The starting design was an antibody Fv set against acyl carrier protein from Enterobacteriaceae. Structures and outcomes here were all computed, not measured, so the effects on binding may be mistaken.

Target: MSVDDVKKSVFEILSEAKDIEISAINDDLLIEQLELDSLDLVEVVVMAKKKFGVTIVAEDFKDCVTVGHLCDIISKKKV

Starting Fv: VH: EVQLVESGGGLMRPGGSLKLSCAASGFTLSEYLMSWVRQTPEKRLEWVAYIGRRPDLTYYADTEKGRFTISRDNAKNTLYLQLSSLKIEDTAMYYCVRDAYFDDPEYYWGQGTSVTVSS VL: DIKMTQSPSSMYASLGERVTFTCKASQDIKNYVSWFQQRPGKSPKTLIYRTSNLADGVPSRFSGSGSGQDYSLTISSLEYEDMGVYFCLQGYQIPSTFGGGTKLELK

Numbering is sequential along each chain. H: and L: mark the heavy and light chains, and target residues have no prefix.

The Fv sat mainly on the helix running from S38 to K50. In CDR-H2, H:R53 formed salt bridges with D37 and D40, and H:R54 with E16. H:L33 and the CDR-H3 aromatics H:Y101 and H:F102 covered nonpolar surface around V42. The light chain reached V45, V46 and the stretch from T55 to E59. Each step was compared with the template, the best design up to that point.

## Step 1: H:L57R

With H:L57R in CDR-H2, predicted affinity fell. The leucine had lain against I13, E43 and M47, whereas arginine kept only E43, forming a salt bridge. The new charge pair apparently did not repay the lost nonpolar contact.

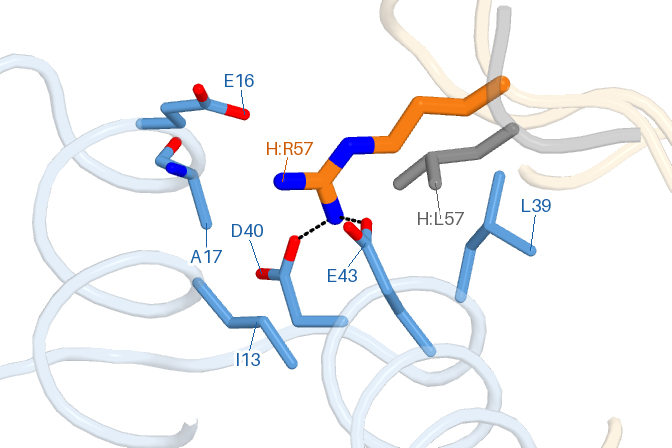
H:L57R near I13 and E43, with the old binder overlaid on the new pose, the old side chain gray, the new one orange and target residues blue. Throughout, dashed lines are the polar contacts of just the one model drawn; the text goes by what most predictions agree on, which may be fewer bonds.

## Step 2: L:Y92K

L:Y92K in CDR-L3 left the ranking about level, and the template stayed. Lysine rested on V57 as tyrosine had, suggesting that its aliphatic stem could stand in for the ring.

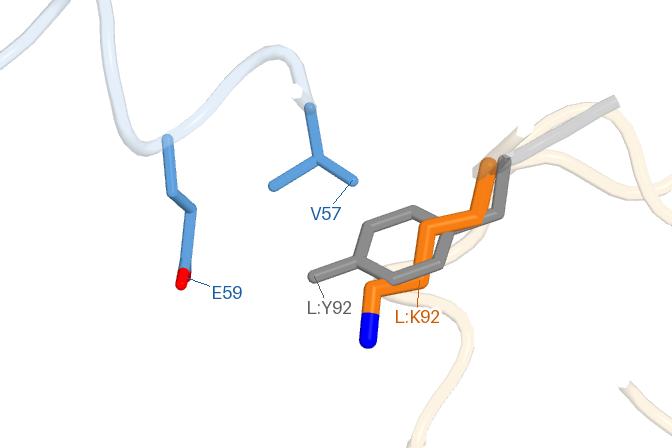
L:Y92K beside V57 and E59.

## Step 3: H:G52T+H:F102W

H:G52T+H:F102W ranked higher and became the template. In CDR-H2, glycine had only grazed E43, while threonine added a small side chain against V46. In CDR-H3, tryptophan kept phenylalanine's contact with A58 but exchanged L41 and V42 for V45, V57 and F61. Either change could have supplied the gain.

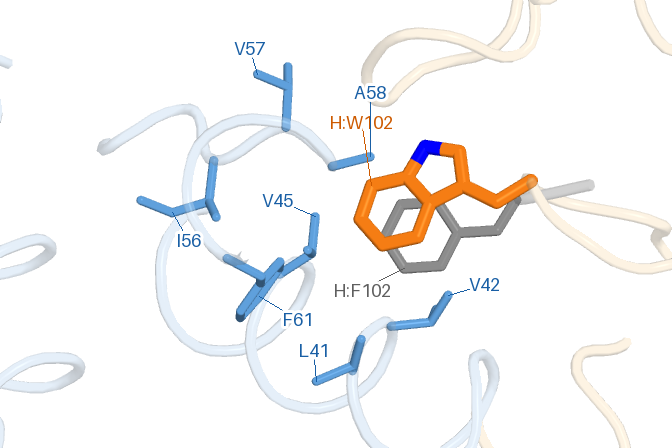
H:F102W among L41, V42, V45, V57, A58 and F61.

## Step 4: H:W102L

Predicted affinity rose with H:W102L, which was carried forward alongside H:T52. Leucine retained only A58 from tryptophan's contacts, while neighboring H:Y101 gained L41 and H:R53 traded its D37 salt bridge for a hydrogen bond to the L39 backbone. The smaller side chain may have let the loops settle better despite covering less surface itself.

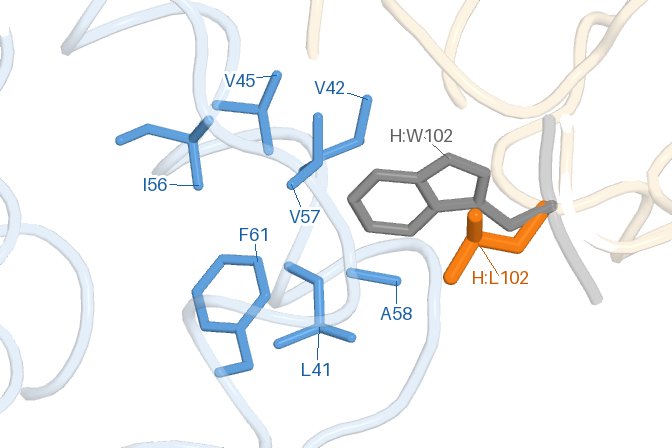
H:W102L with V45, V57, A58 and F61.

## Step 5: H:Y59R+L:Y92F

The calculation strongly disfavored H:Y59R+L:Y92F. In the template, H:Y59 of CDR-H2 lay against K49, and L:Y92 touched V57 and hydrogen-bonded to E59. The variant could not be placed reliably, so its contacts are unknown. Arginine might have been repelled by K49, and phenylalanine lacks a hydroxyl to offer E59, but neither effect was isolated.

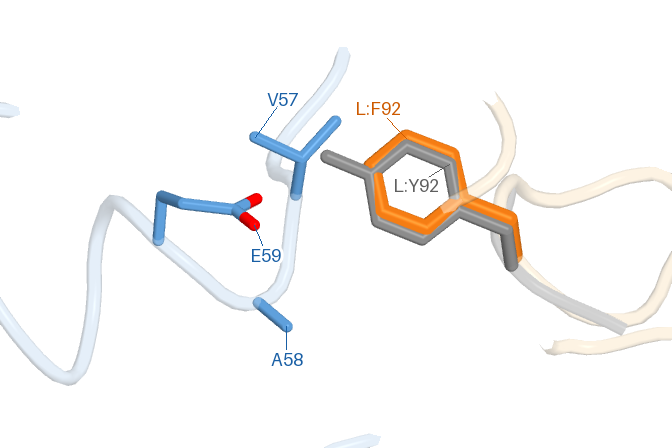
L:Y92F near V57, A58 and E59, with the variant overlaid on the earlier pose.

## Step 6: H:L57Y+H:D104N

H:L57Y+H:D104N ranked lower. Tyrosine kept leucine's contact with M47 and extended to I13 and K51. In CDR-H3, H:D104 had hydrogen-bonded to S38, but asparagine made no lasting contact. Either the lost polar anchor or the bulkier ring could have been responsible.

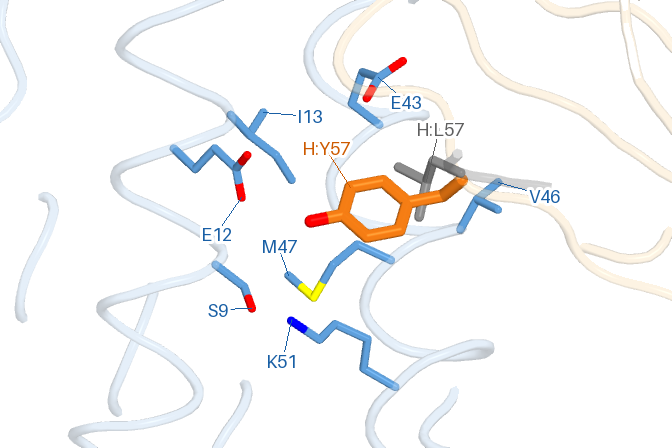
H:L57Y among I13, M47 and K51.

## Step 7: H:T52E+L:I94E

After H:T52E+L:I94E, predicted affinity fell sharply. H:T52 had sat against E43 and V46, and L:I94 of CDR-L3 against V42 and V45. The Fv adopted a different pose, with H:E52 holding no stable contact and L:E94 pairing with K78. Carboxylates were probably poor partners for a valine patch bordered by acidic E43.

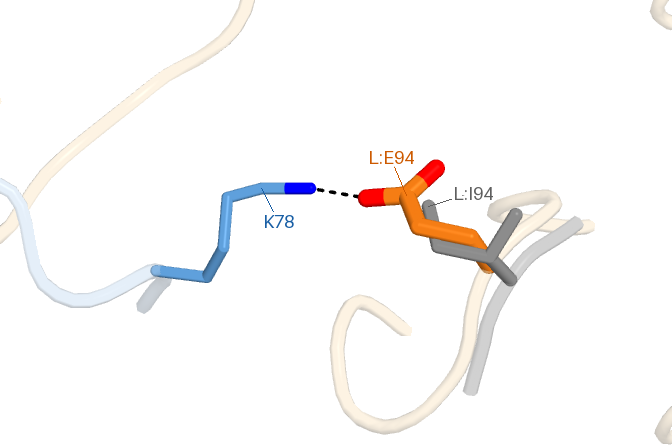
L:I94E and K78, with the old binder overlaid on the new pose.

## Step 8: H:Y101M+L:K30T

H:Y101M+L:K30T ranked far lower. The tyrosine had spanned L41, V42 and V45, whereas methionine met L39 and V42 in a shifted pose. In CDR-L1, threonine hardly reached E59, where lysine had rested. Losing a broad ring, a positive charge near the acid, or both may have unsettled the interface.

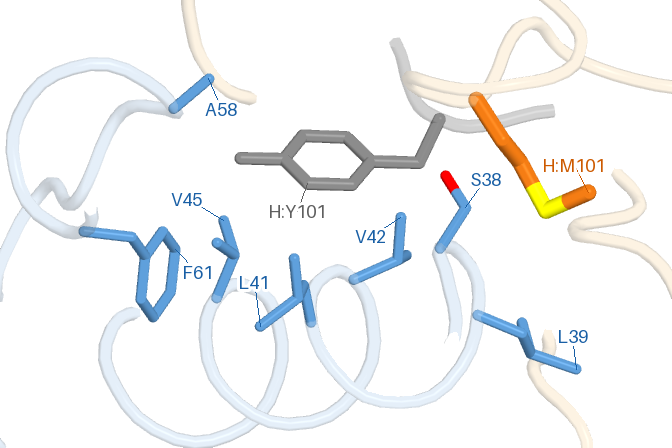
H:Y101M with L39, L41, V42 and V45.

## Step 9: H:P105D

H:P105D in CDR-H3 was favored by the calculation and joined the template. Proline had touched L39, but aspartate had no persistent target contact. Elsewhere, H:R53 regained D37 while giving up its E43 salt bridge, and H:P55 settled against I13 and E16. The benefit was presumably indirect, perhaps from releasing proline's constraint on the backbone.

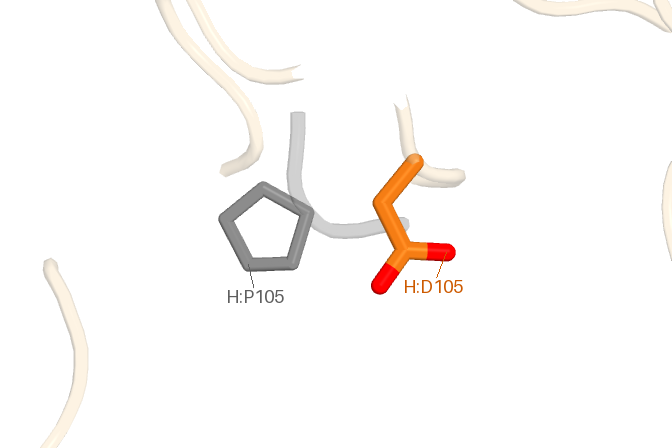
H:P105D, with the old binder overlaid on the new pose and no target residue close enough to draw.

## Step 10: H:L57I

Predicted affinity was essentially unchanged by H:L57I, so leucine remained. Both isomers lay against V46 and M47. Together with the arginine and tyrosine variants, this suggested that a medium aliphatic side chain suited the site, whatever its branching.

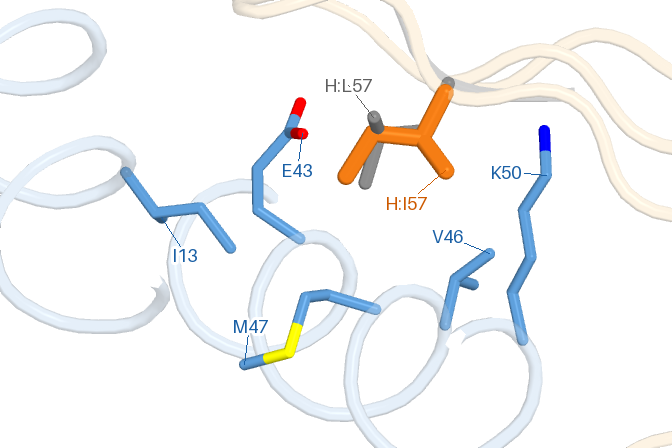
H:L57I beside V46 and M47.

## Step 11: H:Y101F+L:K30L

H:Y101F+L:K30L lowered predicted affinity. Phenylalanine preserved the contacts with V42 and V45. Leucine still touched E59 but could not form lysine's salt bridge. That lost charge pair was a plausible cause, although removal of the tyrosine hydroxyl was not tested alone.

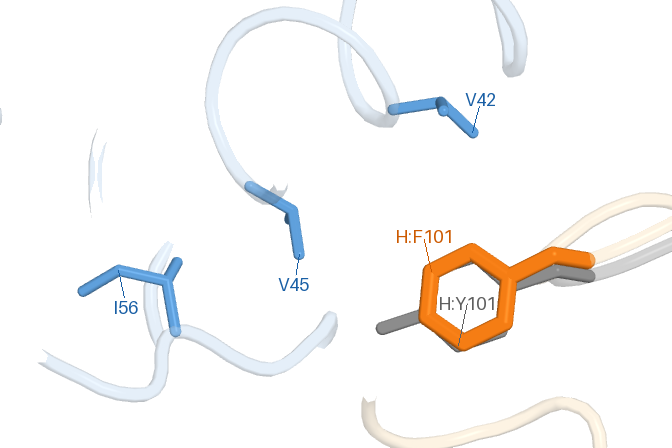
H:Y101F against V42 and V45.

## Step 12: H:T52L

On its own, H:T52L ranked far below the template. Threonine had hydrogen-bonded to E43 while touching V46. Leucine contacted V42, E43 and V46 but had no hydroxyl, and nearby H:P55 lost I13 and E16. As the earlier glutamate variant also suggested, the position seemed to have little room for a longer side chain.

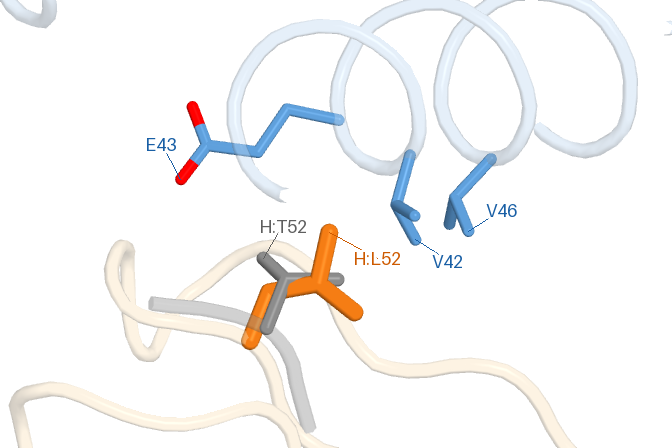
H:T52L among V42, E43 and V46.

## Step 13: H:P55F+L:Y92R

Predicted affinity dropped steeply with H:P55F+L:Y92R. Phenylalanine lost proline's contacts with I13 and E16. Arginine kept V57 and replaced tyrosine's hydrogen bond to E59 with a salt bridge. Since lysine had been tolerated at L:92 in an earlier template, disruption of CDR-H2 was the likelier cause, though this remained unproven.

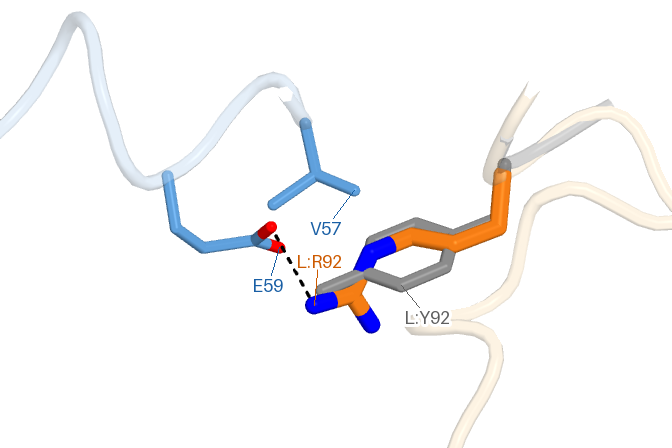
L:Y92R beside V57 and E59.

## Step 14: H:E31P

H:E31P in CDR-H1 was disfavored by the calculation. Both residues merely brushed L39, so the direct contacts did not explain the result. H:T52 lost its hydrogen bond to E43 and H:R53 lost D37, but the same shifts had accompanied unrelated mutations.

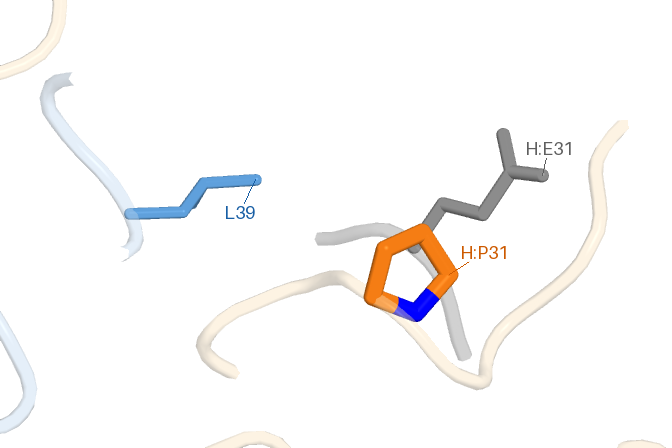
H:E31P near L39.

## Step 15: H:Y59V

H:Y59V brought a large fall in predicted affinity. Valine still touched K49 and added V46, so the loss was not obvious from its contacts. A flat ring may have covered the lysine's stem or supported CDR-H2 better, consistent with the poor result for the pair containing H:Y59R.

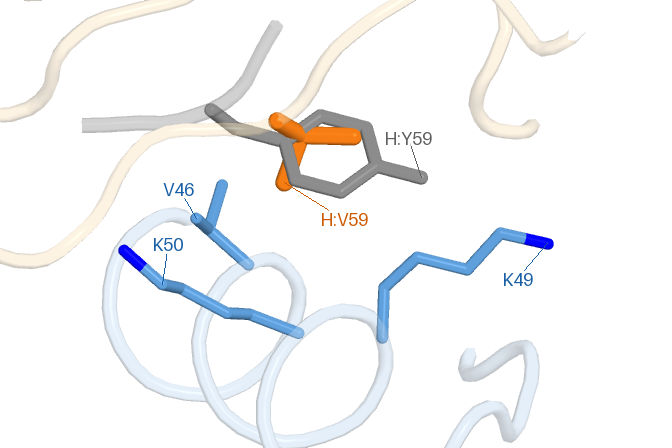
H:Y59V with V46, K49 and K50.

## Step 16: H:R53T+L:Y32S

H:R53T+L:Y32S ranked much lower. Threonine kept L39 and hydrogen-bonded to E43, but arginine's salt bridges to D37 and D40 were gone. In CDR-L1, serine lost tyrosine's contact with A58. Both replacements were probably too short to reach the old partners, and their costs could not be separated.

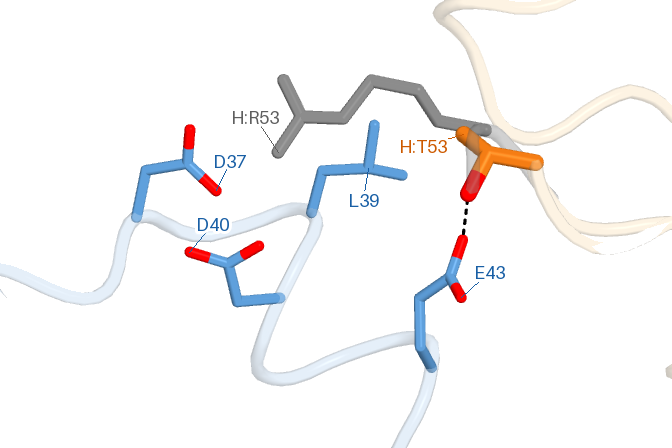
H:R53T with D37, L39, D40 and E43.

## The final design

The best design was the template from step 9, carrying H:G52T+H:F102L+H:P105D. It ranked far higher than the start, and its interface was modelled with confidence.

Final Fv: VH: EVQLVESGGGLMRPGGSLKLSCAASGFTLSEYLMSWVRQTPEKRLEWVAYITRRPDLTYYADTEKGRFTISRDNAKNTLYLQLSSLKIEDTAMYYCVRDAYLDDDEYYWGQGTSVTVSS VL: DIKMTQSPSSMYASLGERVTFTCKASQDIKNYVSWFQQRPGKSPKTLIYRTSNLADGVPSRFSGSGSGQDYSLTISSLEYEDMGVYFCLQGYQIPSTFGGGTKLELK

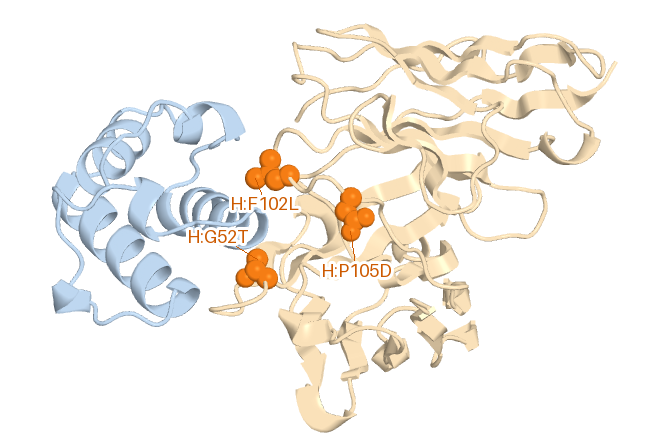
The whole final complex, with the target pale blue, the binder pale orange and side chains that differ from the start as orange spheres.

The predictions favored nonpolar cover over V42, V45, V46 and M47, supplied by H:L33, H:L57, H:Y101, H:L102 and L:I94. Leucine or isoleucine suited H:57, and leucine outranked tryptophan at H:102, where it finally rested on V42. Small, polar threonine fitted H:52 between E43 and V46, and tyrosine was preferred at H:59 against K49.

Around that patch, the best model met acids with positive or hydrogen-bonding side chains: H:R53 at D37 and D40, and L:K30 and L:Y92 at E59. H:P55 lay against I13 and E16, and L:Y32 against A58. Support for these positions came largely from paired mutations and was less certain. Aspartate was favored over proline at H:105 without a steady contact of its own.

The calculations argued against charges on the nonpolar patch, longer side chains at H:52, replacing the ring at H:59, and proline at H:31. An added contact or salt bridge did not by itself make for higher predicted affinity.